Reshaping a nanobody against a Streptomyces zinc finger protein

The surface covered by this nanobody lay on a zinc finger CGNR domain-containing protein from Streptomyces. It combined a helical patch, a strand bearing a tryptophan, and loops offering both charged and hydrophobic side chains. Nothing here was measured experimentally; all structures and binding effects were computational predictions.

Target sequence: MSKTAVISEAEELMAFLNTWLIPNDTRQPTETLPDLATDRDRWDKTFARVPAPVTPAEREELLGLRDELRADVEERGWGRLDTWLQRSPLRARVQEGHLVHRGADTPTGEVLKLAVELVAQGRWTRVRACPDCRWVFYDQSRNNSRVWCSMYAGETGRACGSIAKVKEMRSRSAG

Starting nanobody: QVQLQESGGGLVQPGGSLRLSCAASGTITIISVLGWYRQAPGKERELVASIWAFDVINYAESVEGRFTISRDNVKNTLYLQMNSLKPEDTAMYYCRDKRDGSWGQGTQVTVSS

Predicted complex (target, then binder):
């Protein structure tokens, strides 16, 4: 099965969460979800599992879901995810000896399924938000210890983590 | 780790055009974060153009309006279209995957009469 035909569940969730982003080059928060949600061709090229929202209500619900899941990821928690699951529960199924989840046939239901699959695999806490640029990334480190993304802005900006390290050094020197 | 290979550099007259390509060994997608950089002799590398997730694009002030960054997710290739070239654009040009910090080996662009 070609990986290029279907992105991983983790990558798809991170794509959804990164529809809001702060490029290091400009430091300007940028919202892309509303435009993407009304561009079916771009949506289908981005999301393999999450269907394009059809109605304005579905689009607005996705925007709220994105923001609340980002808040959970940034706080390294799961409370908002659990609240969403109480409103829109998934069914557990067992297929070929594996646990699978099935939710509502909606964009929201499919996003919740992506999140729950990561939780079930013990991988939720590996999805992290950079404290500097708030980019959502997957922590590949052995001890789940990566704090900053590896984004490099070159000469028009600074790599994530470098600002925090300079600020920390200045605090130690002053005190 | 993504392997990157630039091509398309060369010698061109002022006012001319070149199209740089960067072939990637890994998959380039709508969520890839990529950039073109350049380094003139005796200078630091500088960002020329970046393309962030969902085609959020930024240009260095010195090239805005003249250069266009784009990507082709089918060909797995990043492009830099350079128009209205000036002698001060002479540099080694590098592509970079900004998510993992990988660099290409570079392609030389020389603008002279």
């Amino acid at each position: 099965m070609s990986k290029t035909a279907v992105i991983s569940e983790a990558e798809e969730l991170m794509a959804f969460l990164n529809t809001w982003l702060i490029p290091n080059d400009t430091r300007q928060p940028t919202e892309t979800l509303p435009d993407l949600a009304t561009d079916r061709d771009r949506w289908d090229k981005t999301f393999a599992r999450v269907p394009a929202p059809v109605t304005p209500a579905e689009r607005e619900e996705l925007l709220g879901l994105r923001d609340e899941l980002r808040a959970d990821v940034e706080e390294r928690g799961w409370g908002r995810l659990d609240t969403w699951l109480q409103r829109s529960p998934l069914r557990a199924r067992v297929q070929e000896g594996h646990l699978v989840h099935r939710g509502a046939d909606t964009p929201t239901g499919e996003v919740l399924k992506l999140a729950v699959e990561l939780v079930a695999q013990g991988r939720w806490t590996r999805v992290r938000a950079c404290p500097d640029c708030r980019w959502v990334f997957y922590d590949q480190s052995r001890n789940n210890s990566r704090v900053w993304c590896s984004m490099y802005a070159g000469e028009t900006g600074r790599a994530c983590g470098s600002i925090a390290k300079v600020k920390e050094m200045r605090s130690r020197s002053a005190g | 780790q993504v392997q990157l290979q630039e091509s398309g550099g060369g010698l061109v007259q002022p006012g001319g055009s070149l199209r740089l390509s960067c072939a990637a060994s890994g998959t380039i997608t709508i969520i890839s974060v990529l950039g073109w950089y350049r380094q003139a002799p005796g200078k630091e590398r500088e960002l020329v153009a970046s393309i962030w997730a969902f085609d959020v694009i930024n240009y260095a002030e010195s090239v805005e309006g003249r250069f266009t960054i784009s990507r082709d997710n089918v060909k797995n290739t990043l492009y830099l279209q350079m128009n209205s070239l000036k002698p001060e654009d002479t540099a080694m040009y590098y592509c970079r995957d900004k998510r993992d910090g990988s660099w290409g080996q570079g392609t030389q662009v020389t603008v002279s009469s």

Residues are numbered sequentially along each chain, not by an antibody scheme. At the start, the binder's CDR1 rested against target Ala15, Thr46, Trp135 and Met151. CDR2 placed Phe54 on the helical patch and Trp52 on the loop around target Asp25, while CDR3 Lys98 reached both Asp25 and target Tyr152. Each round modified the reference, meaning the best design so far, and was judged against it.

The first round tried T27I+S50V. In the binder, CDR1 Thr27 had no lasting contact, while CDR2 Ser50 hydrogen-bonded to target Asp25. Once these substitutions were made, the predicted interaction was undermined. Ile27 only grazed target Ala5, Val50 only grazed Asp25, and binder Lys98 lost its salt bridge to that aspartate. Losing polar partners for Asp25 probably outweighed new hydrogen bonds to target Glu155 and Ala153.

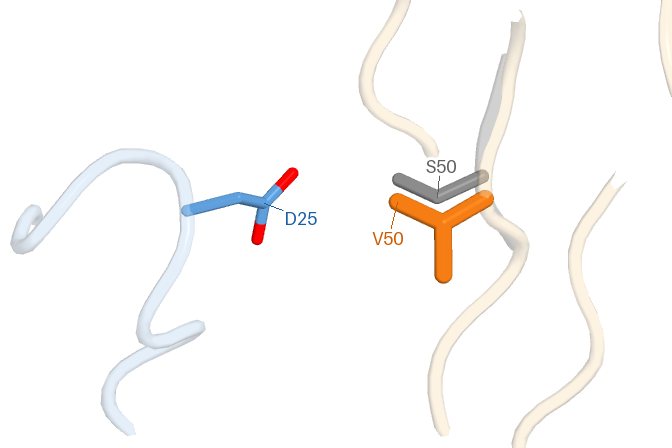
S50V beside target Asp25, with the old side chain in gray, the new one in orange and the target in blue. Dashes in these pictures mark polar contacts in a single prediction; the text goes by what most predictions agree on, which may be fewer bonds.

Next came V33M+S50K, replacing CDR1 Val33, which lay against target Trp135 and Met151, and the serine bonded to Asp25. Given this pair, the model expected greatly diminished binding. The complex could not be placed reliably, so contacts offered no explanation, though the longer side chains may have been too bulky.

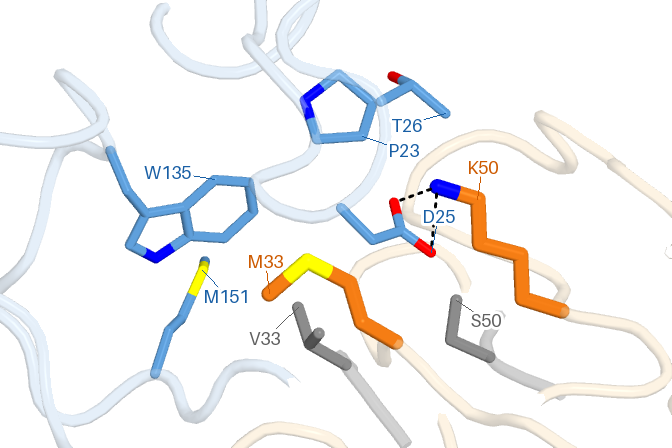
V33M+S50K with target Asp25, Trp135 and Met151.

Round three tested F54S+R96T. Binder Phe54 had nestled among target Ala15, Asn18, Thr19, Thr32 and Leu36, and CDR3 Arg96 had leaned on Tyr152. When these were introduced into the reference, predicted binding was sharply weakened. No dependable binding geometry emerged. Trading a well-surrounded ring for a small polar group was a plausible cause.

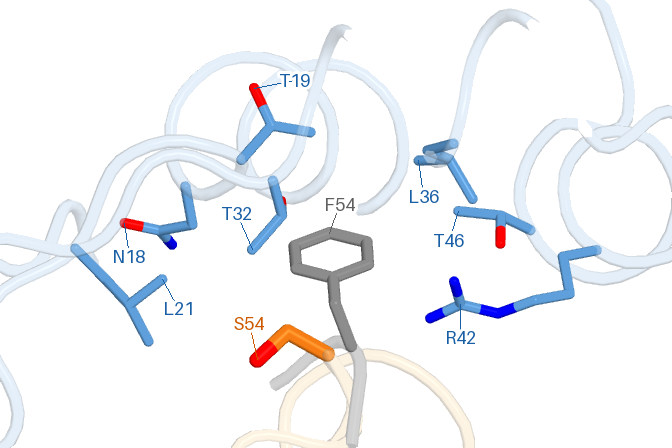
F54S laid onto the earlier design's pose, near target Asn18, Thr19, Thr32 and Leu36.

Round four brought I31L+N58H. CDR1 Ile31 had touched target Ala15, and CDR2 Asn58 had touched Thr26. Introduced into this binder, the pair improved modelled binding, and the variant became the reference. Leu31 stayed on Ala15, while His58 reached Asp25 as well as Thr26, although binder Val33 slipped off Trp135. The polar histidine ring may have covered that loop better, but neither substitution was tested alone.

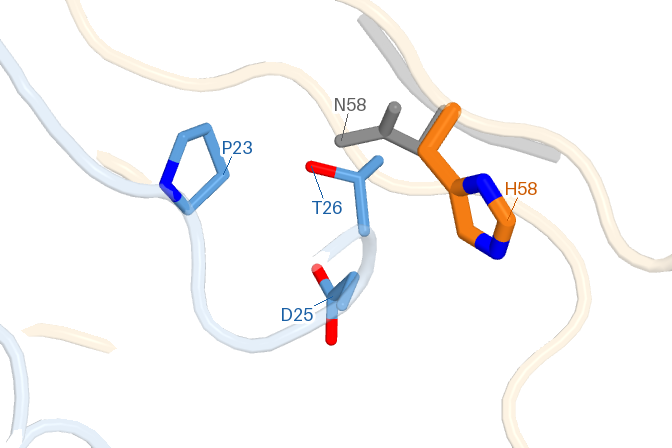
N58H beside target Pro23, Asp25 and Thr26.

V33P+A53T followed, altering binder Val33, then touching target Met151, and CDR2 Ala53, which sat on Trp135. The substitutions compromised predicted affinity. Both new residues kept those partners, but binder Ile30 left target Thr46 and binder Phe54 left Asn18, suggesting that the loops had shifted on the helical patch.

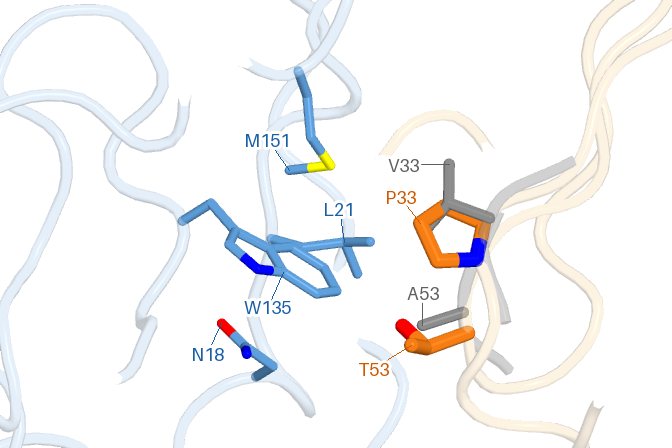
V33P+A53T near target Trp135 and Met151.

Round six made T27V+S50E, changing the unengaged Thr27 and the serine bonded to target Asp25. With these in place, the computed interaction was undermined. Val27 found no partner. Glu50 set a negative charge beside Asp25, and binder Trp52 and His58 both lost hold of that residue, making charge repulsion the likely problem.

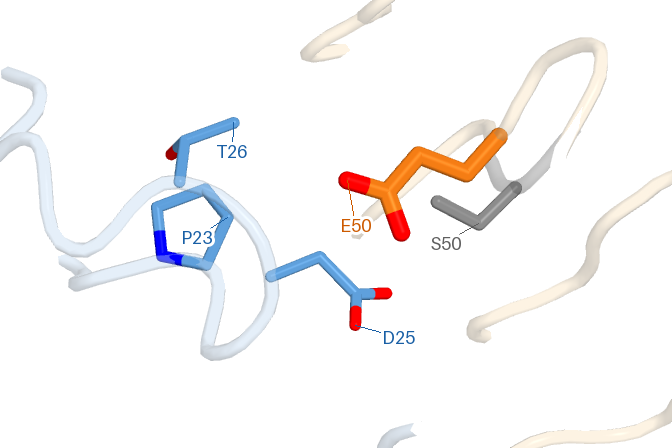
S50E beside target Pro23, Asp25 and Thr26.

In round seven, T27S+W52G changed Thr27 again along with binder Trp52, which covered target Leu21, Pro23, Asn24 and Met151 and hydrogen-bonded to Asp25. Given these substitutions, the model expected diminished binding. Neither new residue held a contact. Glycine presumably left bare a surface where the indole ring had supplied both packing and a hydrogen-bond donor.

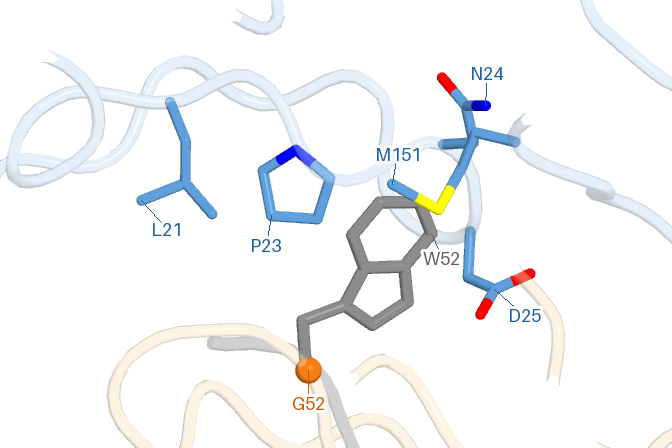
W52G with target Leu21, Pro23, Asn24, Asp25 and Met151.

Round eight tried F54L+R96K. Binder Phe54 had contacted target Asn18, Thr19, Thr32 and Leu36, and Arg96 had contacted Tyr152. When the pair entered the reference, predicted binding was weakened. Lys96 stayed on Tyr152. Leu54 kept the backbone hydrogen bond to target Arg42 and touched Thr46, but no longer reached Thr32 or Leu36, and binder Asp55 lost a salt bridge to Arg42. Leucine seemed too small to replace the ring.

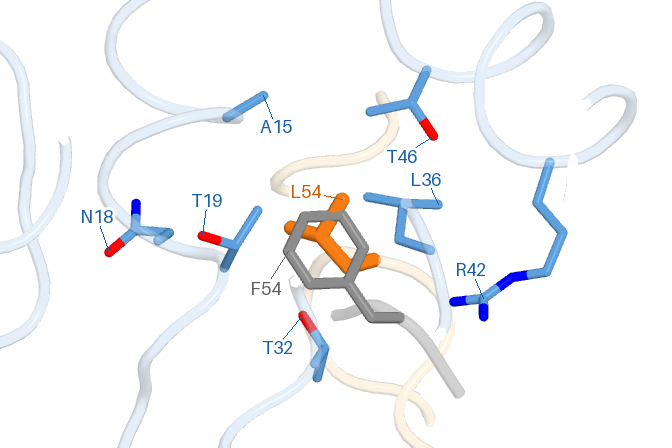
F54L among target Asn18, Thr19, Thr32, Leu36 and Arg42.

Then came L31W+R96N, at binder residues resting on target Ala15 and Tyr152, respectively. In this binder, the substitutions impaired modelled binding. Trp31 spread over Met14, Ala15 and Trp135, whereas Asn96 lost touch with the target. The extra packing may not have made up for releasing Tyr152, or the large ring may itself have fitted poorly.

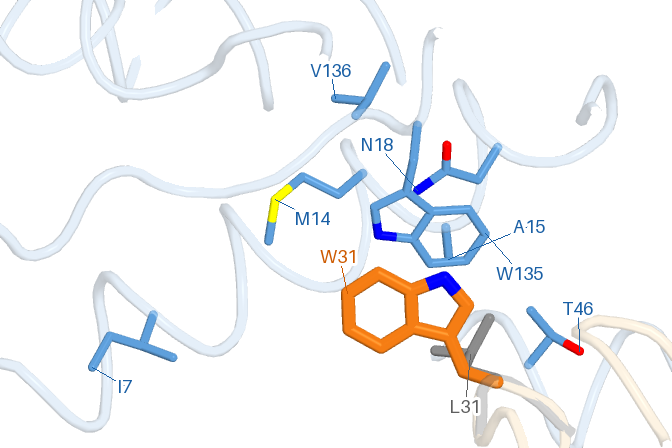
L31W near target Met14, Ala15 and Trp135.

Round ten varied the same contacts with Ala15 and Tyr152 through L31V+R96F. The pair left predicted affinity about the same, and the reference stood. Val31 merely brushed target Ala15 and Trp135, Phe96 lay against Tyr152 and Gly154, and binder Lys98 gained a hydrogen bond to Asn24. Gains in CDR3 may have balanced looser packing in CDR1.

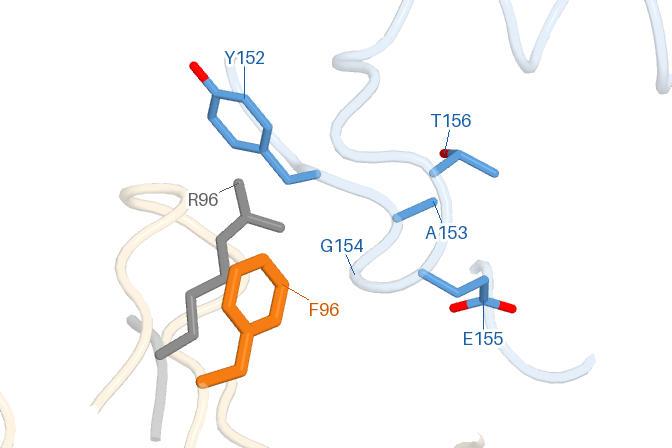
R96F beside target Tyr152 and Gly154.

Round eleven introduced I30V+A53P. CDR1 Ile30 had rested on target Thr46, and Ala53 on Trp135. Once these were made, the predicted interaction was strengthened, and both were carried forward. The new residues kept the same partners, while binder Leu31 now also reached target Glu11, Met14 and Trp135. Proline may have stiffened CDR2, or the smaller valine may have let CDR1 settle closer.

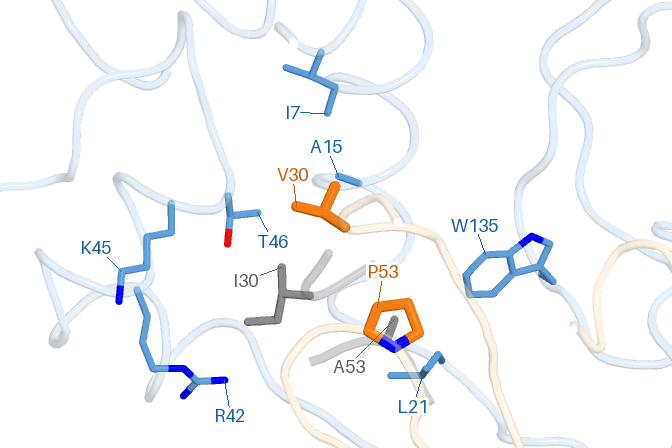
I30V+A53P with target Ala15, Thr46 and Trp135.

V33F+F54Y came next. Binder Val33 had touched target Trp135 and Met151, while Phe54 occupied its site by Thr19, Thr32 and Leu36. Given this pair, the model expected severely diminished binding. Phe33 kept valine's partners and Tyr54 hydrogen-bonded to the backbone of target Ala15, but binder Leu31 lost Glu11, Met14 and Trp135. The added bulk may have levered CDR1 away.

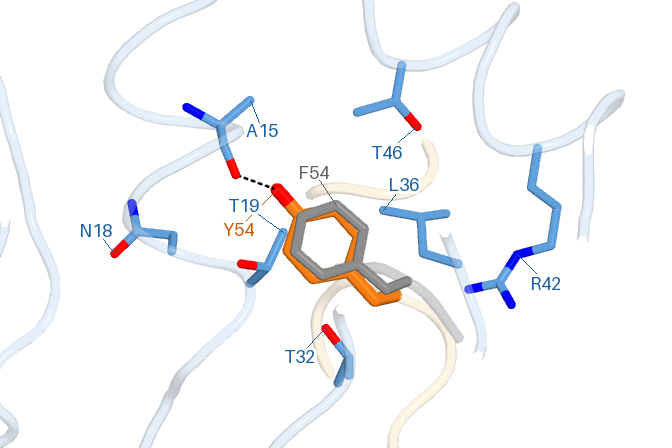
F54Y among target Ala15, Asn18, Thr19, Thr32 and Leu36.

Round thirteen tested L31W+K98R. Binder Leu31 had covered target Glu11, Met14, Ala15 and Trp135, while Lys98 formed a salt bridge with Asp25 and hydrogen bonds with the Tyr152 backbone. When these were placed in the reference, computed binding was greatly weakened. Trp31 retained only Ala15 and Trp135. Arg98 preserved the salt bridge and backbone pairing but lost the side-chain hydrogen bond to Tyr152, suggesting that shape mattered as well as charge.

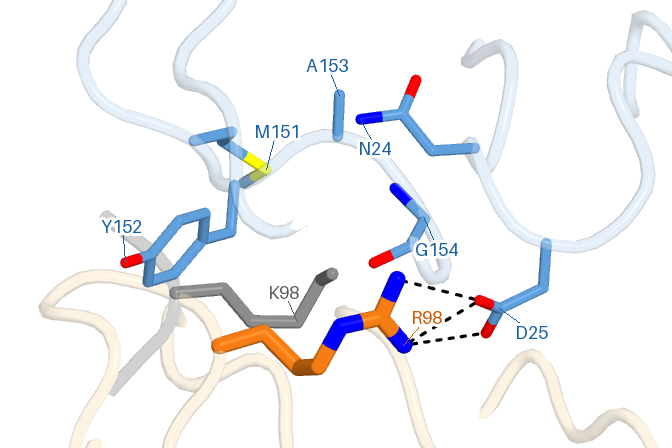
K98R near target Asn24, Asp25 and Tyr152.

Round fourteen made R99E+D100F in CDR3, where Arg99 had lain against target Met151 and Asp100 had skimmed Tyr152. Introduced into this binder, the pair improved predicted binding and joined the reference. Glu99 packed against Trp135 and Met151, hydrogen-bonded to Trp135 and made a backbone hydrogen bond with target Ser150. Binder Tyr37 gained contact with Tyr152, and Lys98 with Asn24 and Met151. Phe100 had no stable partner, so a carboxylate accepting the tryptophan's indole hydrogen was the likelier explanation, though an indirect effect of Phe100 remained possible.

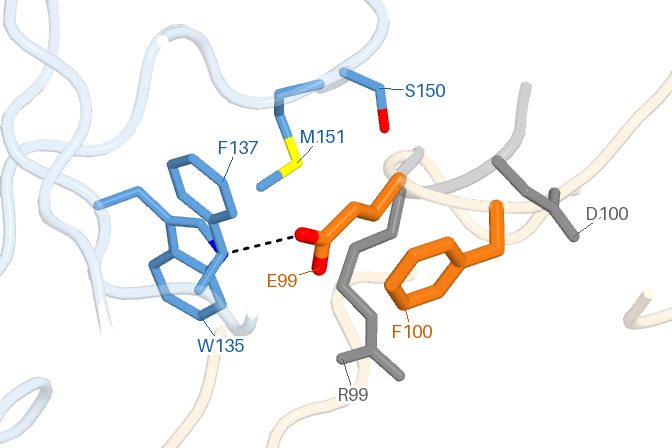
R99E+D100F with target Trp135, Ser150 and Met151.

L31K+P53L then changed the leucine spanning target Glu11, Met14, Ala15 and Trp135, and the proline on Trp135. These substitutions compromised expected affinity. Lys31 touched only Ala15 and Thr46, forming no salt bridge with Glu11, while Leu53 met Ala15 and Trp135. A charge probably suited this largely hydrophobic patch poorly, and losing proline's rigidity may have added to the cost.

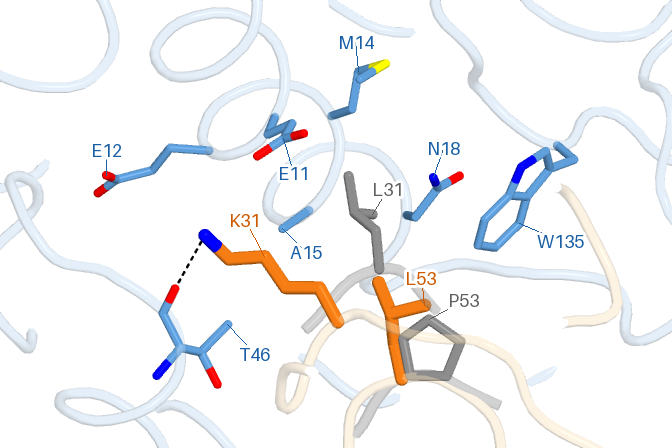
L31K+P53L near target Glu11, Met14, Ala15 and Trp135.

Round sixteen tried L31T+K98M, replacing that same leucine and the lysine linking target Asn24 and Asp25 to Met151 and Tyr152. Once the pair was made, the modelled interaction was badly undermined. Thr31 touched only Ala15, and Met98 kept only its backbone pairing with Tyr152. Binder Tyr37, Trp52 and Phe54 also shed contacts. Removing the charged amine and shrinking the leucine probably both contributed.

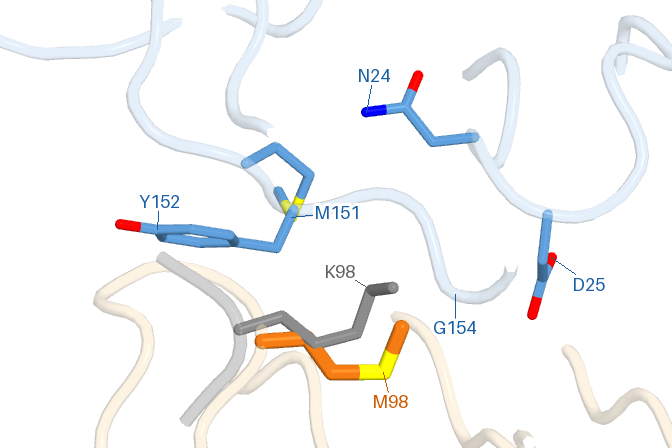
K98M beside target Asn24, Asp25, Met151 and Tyr152.

The best design thus carried I30V+I31L+A53P+N58H+R99E+D100F. It was predicted to bind far better than the starting nanobody, with a confidently modelled interface.

Final sequence: QVQLQESGGGLVQPGGSLRLSCAASGTITVLSVLGWYRQAPGKERELVASIWPFDVIHYAESVEGRFTISRDNVKNTLYLQMNSLKPEDTAMYYCRDKEFGSWGQGTQVTVSS

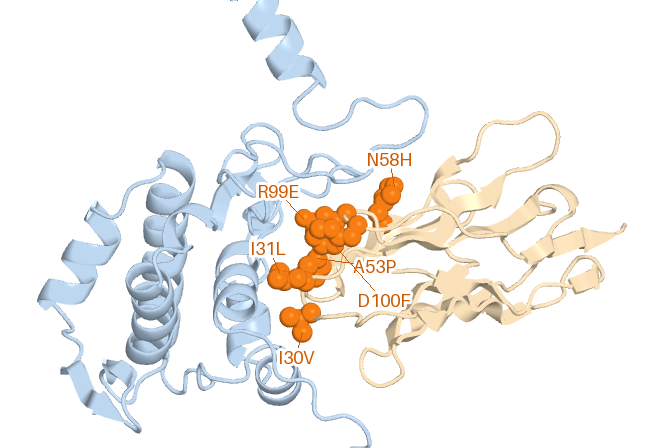
The final complex, with the target in pale blue, the binder in pale orange and side chains that differ from the start as orange spheres.

Since substitutions came in pairs, preferences at single positions remained inferences. Around target Asp25, the predictions favored a binder with a small hydroxyl at Ser50, a broad indole at Trp52, a polar ring at His58 and an amine at Lys98 that also reached the Tyr152 backbone. On the helical patch, they favored Phe54 and a medium-sized hydrophobic Leu31. Around target Trp135 and Met151, they favored compact Val33 and Pro53 and a hydrogen-bond acceptor at Glu99. Binder Arg96 and framework Tyr37 and Trp103 covered target Tyr152, while salt bridges joined binder Asp55 to target Arg42 and binder Arg45 to target Glu155.

Designs fared worse in the predictions when they replaced binder Ser50, Val33 or Lys98, removed the ring at 52, shrank or hydroxylated Phe54, or put a bulky, polar or charged residue at 31. Overall, the models favored keeping the aromatic anchors and the polar network around Asp25 intact, and refining the fit of the residues around them.